Editing a Minibinder Against a Histidine Phosphatase Family Protein

The binder covers a patch of loops and short helical stretches on its target, a histidine phosphatase family protein from Alphaproteobacteria. This surface mixes charged and polar side chains with small hydrophobic areas. All structures and effects here are computed, and none has been confirmed by experiment.

Target sequence: MKSILTLASAALCLAACSQPTPSFAHPDLLALAPEAVRADLIAADRHVLVVRHAMKIAPDCNGMECPLSPDGEAMVDRLAGLIGATPMDRAYASAACRTRLTAAAGGIPVVAHQAVDGYAVDCAEGETVSRQRSDAYADVDAAMTGWTLVGEHSNTSCLWMAAYAGAEAAQAAGCDGEGRLPEDAYGDVFWLYGRGDEWSLTVLPGAFSLGD

Starting binder sequence: MSEEEREVEEYLALVERLLEENKERGDGRLRLYLLQQRRVLEYMLHKLRNGPDAPYPESGRDAEYYEDQAAAAMQELRELREQDRKRRRREQQ

Predicted complex (target, then binder):
Amino acid sequence: MKSILTLASAALCLAACSQPTPSFAHPDLLALAPEAVRADLIAADRHVLVVRHAMKIAPDCNGMECPLSPDGEAMVDRLAGLIGATPMDRAYASAACRTRLTAAAGGIPVVAHQAVDGYAVDCAEGETVSRQRSDAYADVDAAMTGWTLVGEHSNTSCLWMAAYAGAEAAQAAGCDGEGRLPEDAYGDVFWLYGRGDEWSLTVLPGAFSLGD
Amino acid sequence: MSEEEREVEEYLALVERLLEENKERGDGRLRLYLLQQRRVLEYMLHKLRNGPDAPYPESGRDAEYYEDQAAAAMQELRELREQDRKRRRREQQ
């Protein structure tokens, strides 16, 4: 009895050691997800993490070059910590420095969308400029698998959510009837996950907020 | 009216027509996109009519994402107009 069970246990251990089971690339993000959706997140082929930019230096700092505040920088560090050592496969952002700096938490160069010649500002080394958000959608649609991080604004976050999970899901996540997140909402992760051509959305509220 | 102001008004009319047509289709993804483009165009028109420093009613806190989007908006709207023209030509055949 014990010998048969021990042999079966040893065989399972040997199979696991000889052919490692693929681990989830971002386990700290998964740990924040609602229990009810974790199996679906693990089964998904593609993941798009949409985030509003972290806190800017001042409420009236409105230029494309407007930097993050020290709290905003700490928020980006927290997001990078959740992502961990495995970098994103793709990173996109709206053209402003604060959205690009936030998407840099993905550990790879950020491709700015909506930027054209003369609009992009120099925020970080190695940045690549995309022409339109639809180009980033096309890259996501063409990918077979993988992880994408997107740095957006309170309104353009809602465009990503609606594009993949639909307007009703975006509204359930906090987008109002004009397609905007609340002005004072920072630190949420809007997690789009796809299996085949079906996409779903879950929210990690306050995932990279500083407060307890 | 300046040439820039007239062009923005023409794009606003396009977006308004597409919003009206979309009511019958019920495409929520397109609706949110068109609503946001309409707000960008209204912002641009406000600045053209009242001066580059004129405050916009949605306060200064979020004005910057309109400025970000306005910088790219004319290219996106040019493409939207081309797609609409192609669609209408196919529907007339």

The 93-residue binder meets the target through its second and third helices and the loop between them. Each candidate carries an edit to the binder and is compared with the parent sequence, the best design up to that point.

Problem: What does A72S, in helix 3, do?

Solution: It is expected to help, and joins the parent sequence. Alanine packs against target Q114, whereas the slightly larger, polar serine rests on target A115. Elsewhere, binder R31 gains a hydrogen bond to the backbone of target G177, binder R61 reaches target E183, and the backbone of binder E64 bonds to target R98. Binder E64 leaves target N62, and binder E76 loses its bond to target Q114. The benefit may come from this wider resettling.

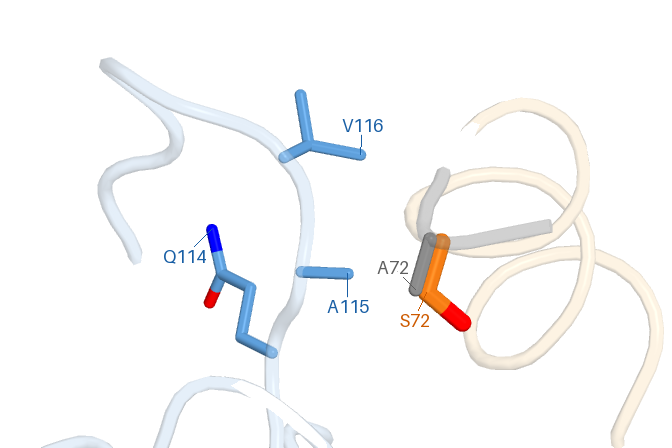
A72S beside target Q114, A115 and V116, with the old side chain gray, the new one orange and target residues blue. These views use one predicted model apiece and draw its polar contacts as dashes; the discussion ignores those that don't recur across predictions.

Problem: How does A63Q, in the loop, fare?

Solution: This candidate underperforms in silico. Both residues only graze target N62, so the longer side chain adds nothing. Meanwhile binder R61, D68 and Q69 lose contacts with target R180, A95 and N155, respectively, suggesting a disturbed fit.

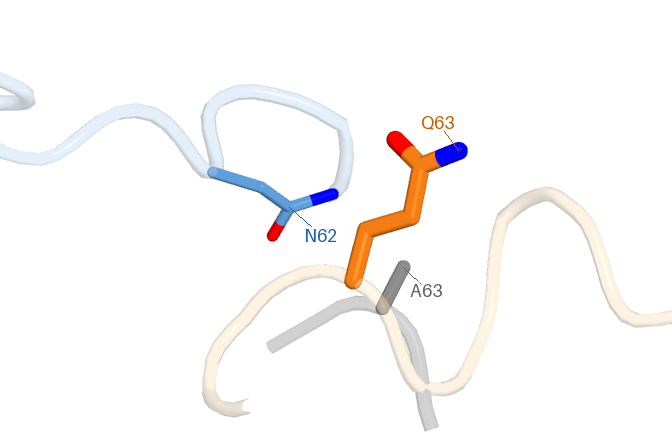
A63Q near target N62.

Problem: What follows from L32H, in helix 2?

Solution: It is expected to hurt badly. Leucine lies lightly against a largely nonpolar patch including target L159, A162 and A167. With histidine, the binder cannot be placed reliably, perhaps because a polar ring suits that patch poorly.

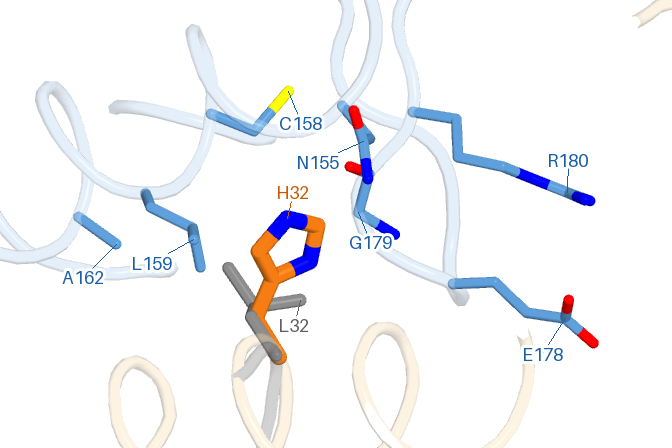
L32H overlaid on the parent's pose, near target L159, A162 and E178.

Problem: What happens with E67R, in helix 3?

Solution: The candidate underperforms severely in silico. Glutamate only brushes target N62, G63 and M64, yet the longer, positive arginine leaves no dependable binding arrangement. Such light contacts do not explain the loss.

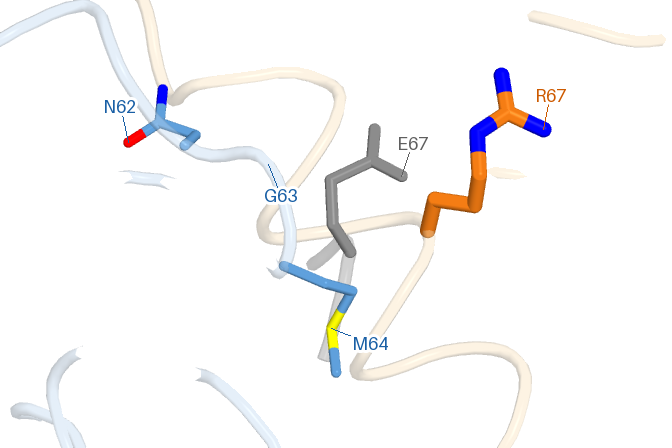
E67R overlaid on the parent's pose, near target N62, G63 and M64.

Problem: How does R31K, in helix 2, compare?

Solution: The swap is expected to hurt. Arginine hydrogen-bonds to the backbone of target G177, while lysine holds no lasting contact, and binder R61 leaves target E183. Positive charge alone seems insufficient without arginine's reach and branched donor group.

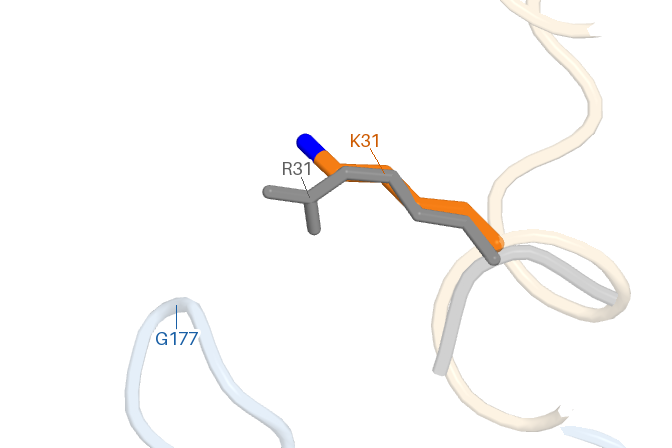
R31K near target G177.

Problem: What is the effect of E67Y, in helix 3?

Solution: A large drop in silico. Replacing the glutamate that skims target N62, G63 and M64 with tyrosine makes the binder's placement uncertain. Tyrosine is neutral but, like arginine, large, so bulk may be the trouble.

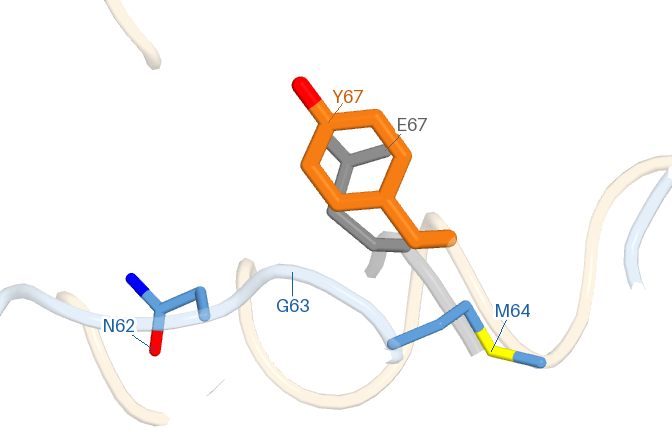
E67Y near target N62, G63 and M64.

Problem: How does E76Q, in helix 3, fare?

Solution: It is expected to hurt greatly. Glutamate makes only glancing contact with target Q132, but its neutral counterpart yields no trustworthy complex. The charge may matter, though the contacts do not show why.

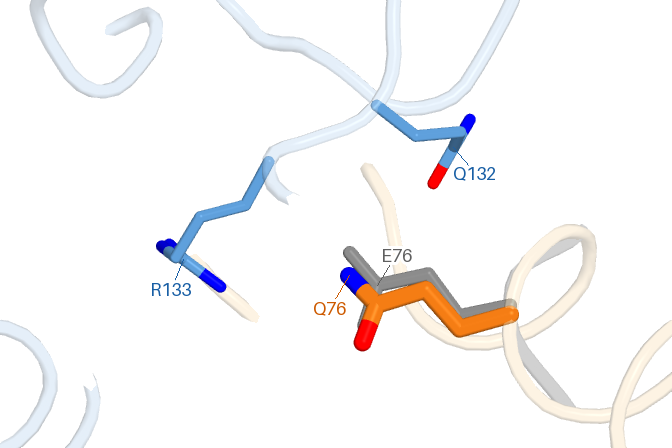
E76Q near target Q132 and R133.

Problem: What does E64D, in the loop, do?

Solution: It outperforms the parent sequence in silico and is carried forward. Aspartate keeps glutamate's salt bridge with target R52, hydrogen bond to target H53 and backbone bond to target R98. It gives up packing on target H53 and a bond to the backbone of target S154, but adds a salt bridge with target K56. The shorter acid probably sits better among these positive charges.

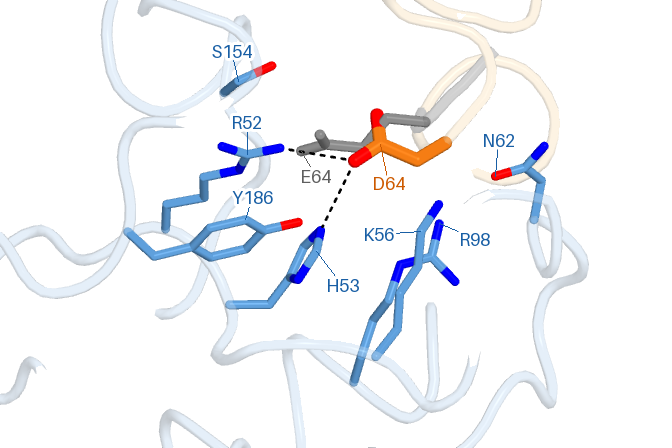
E64D among target R52, H53, K56, R98 and S154.

Problem: What follows from E76R, in helix 3?

Solution: This edit underperforms heavily in silico. The faint contact with target Q132 gives way to an unresolved binding position. Both removing and reversing the charge are costly, which suggests a preference for an acid here.

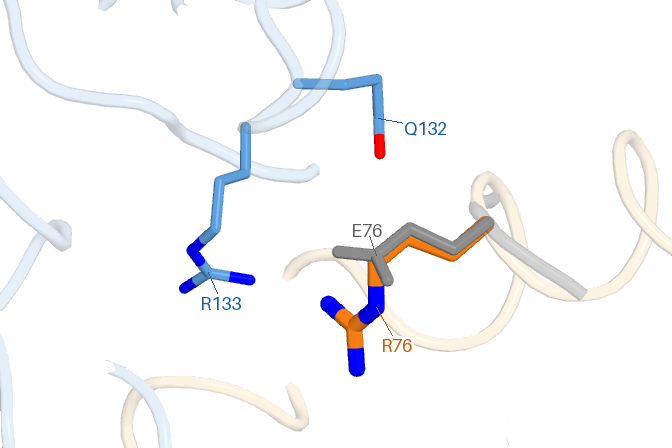
E76R overlaid on the parent's pose, near target Q132 and R133.

Problem: How does R31H, in helix 2, compare?

Solution: It is expected to hurt sharply. The bond to the backbone of target G177 disappears with no steady replacement, although binder E67 now packs on target M64. Histidine, shorter still than lysine, presumably cannot span the gap.

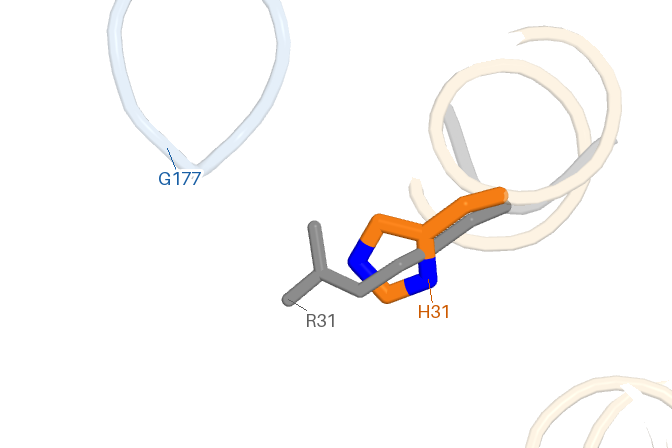
R31H near target G177.

Problem: What happens with L35M, in helix 2?

Solution: The candidate underperforms in silico. Leucine hardly meets target G177 and E178, whereas methionine packs against the latter. The added contact does not explain the decline, though a nonpolar chain offers an acid little.

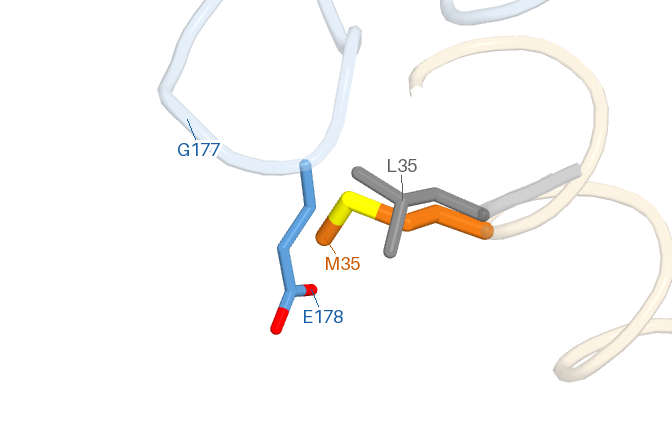
L35M near target G177 and E178.

Problem: What is the effect of E67W, in helix 3?

Solution: It is expected to hurt a great deal. Glutamate skims target N62, G63, M64 and Y119, while tryptophan finds no stable partner. Binder A71 gains target V116, but binder Y33 leaves target L159, and binder D64 loses its salt bridge with target R52 and backbone bond to target R98. The large ring may dislodge the neighboring loop.

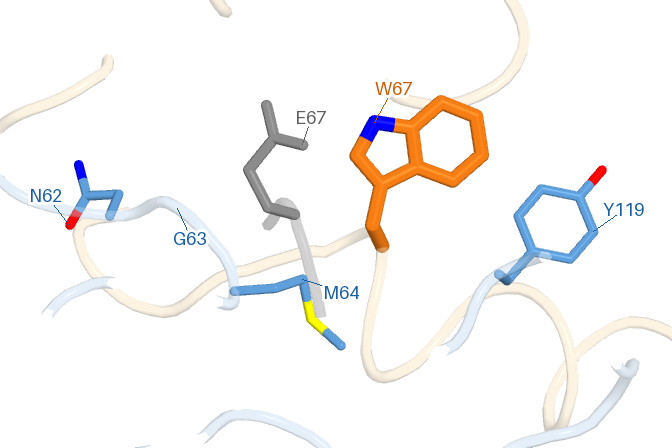
E67W near target N62, G63, M64 and Y119.

Problem: How does E67Q, in helix 3, fare?

Solution: It performs about the same in silico and is not kept. Glutamine packs on target M64, which glutamate only brushes. Since this similarly sized, neutral residue is tolerated and three larger ones are not, size appears to matter more than negative charge.

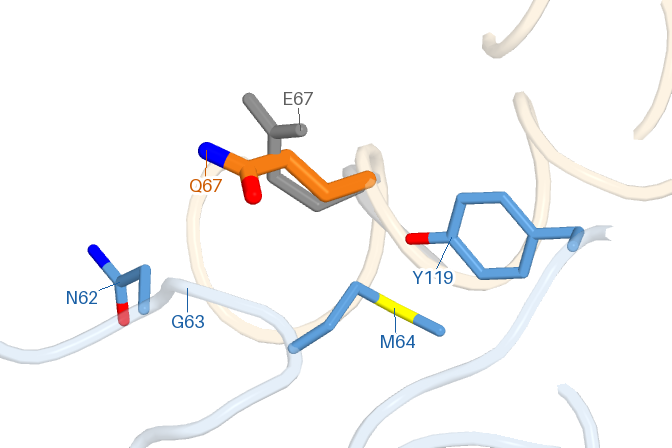
E67Q near target N62, G63, M64 and Y119.

Problem: What does Y65G, at the start of helix 3, do?

Solution: It is expected to help, and enters the parent sequence. Tyrosine packs on target H153 and N155, which glycine scarcely reaches. Binder Y33 leaves target L159, and binder Q36 loses one bond to target N155. However, binder D62 now packs on target R180, and binder D64 regains its packing on target H53 and bond to the backbone of target S154. Removing the ring plausibly lets the loop settle closer.

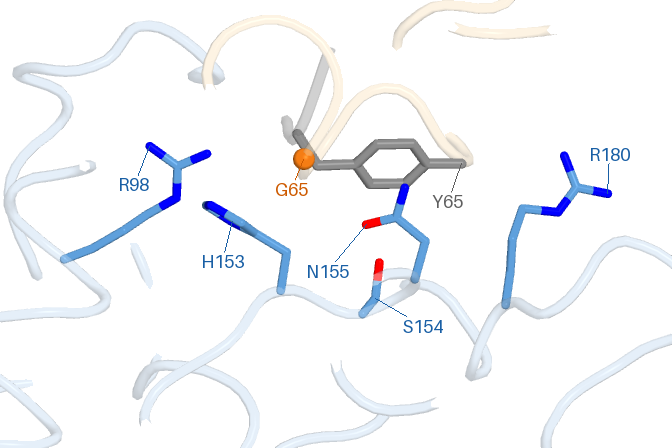
Y65G near target H153, S154 and N155.

Problem: How does A71F, in helix 3, compare?

Solution: No real change is expected, so the parent sequence stays. Phenylalanine extends alanine's packing on target Y119 to target M64 and V116, but binder D62 loses its packing and salt bridge with target R180. Gain and loss may cancel.

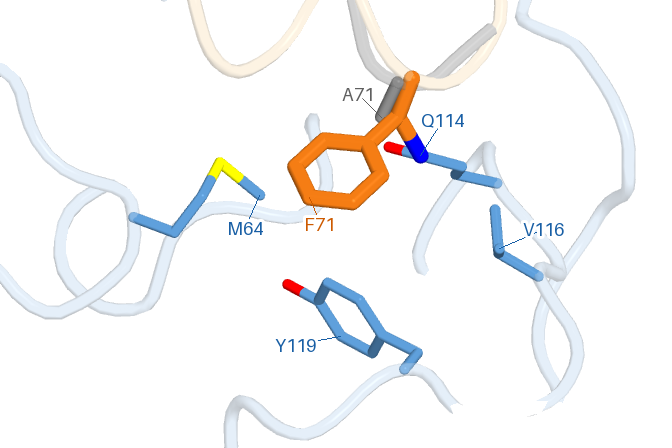
A71F near target M64, V116 and Y119.

Problem: What happens with L35Q, in helix 2?

Solution: It roughly ties in silico and is not adopted. Like leucine, glutamine only grazes target G177 and E178. Binder Y33 and E76 gain packing on target L159 and Q132, respectively, and binder R39 eases away from the like-charged target R180, but binder D64 stops packing on target S154. Leucine's nonpolar character seems dispensable here.

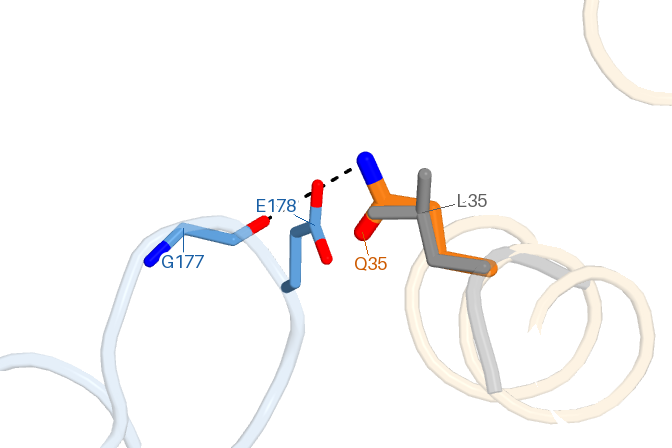
L35Q near target G177 and E178.

The best design overall is E64D+Y65G+A72S, which far outperforms the starting binder in silico and has a confidently predicted interface.

Final binder sequence: MSEEEREVEEYLALVERLLEENKERGDGRLRLYLLQQRRVLEYMLHKLRNGPDAPYPESGRDADGYEDQAASAMQELRELREQDRKRRRREQQ

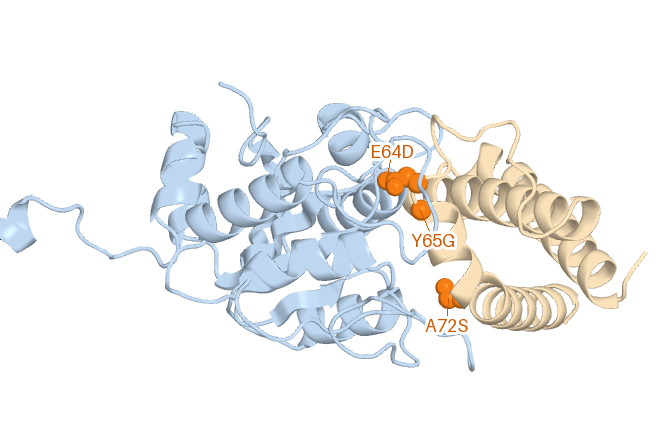
The final complex, with the target pale blue, the binder pale orange and the changed side chains as orange spheres.

The predictions favor a short acid at binder position 64, facing target R52, H53, K56 and R98, with glycine beside it at 65 and serine at 72. Binder D68 bonds to target H153 and the backbone of target A95 and A96, while the amides of binder Q36 and Q69 engage target N155. Binder E58 and D62 pair with target R180, and binder R39 with target E178. These partners of D64 in carrying the modelled interface were not themselves edited.

The predictions also favor leucine at binder position 32, against target A167, glutamate at 76 and arginine at 31, although the last two hold no firm contact in the final model. They argue against large side chains at 67, glutamine at 63 and methionine at 35. Extra packing alone, as at 71, need not raise predicted affinity.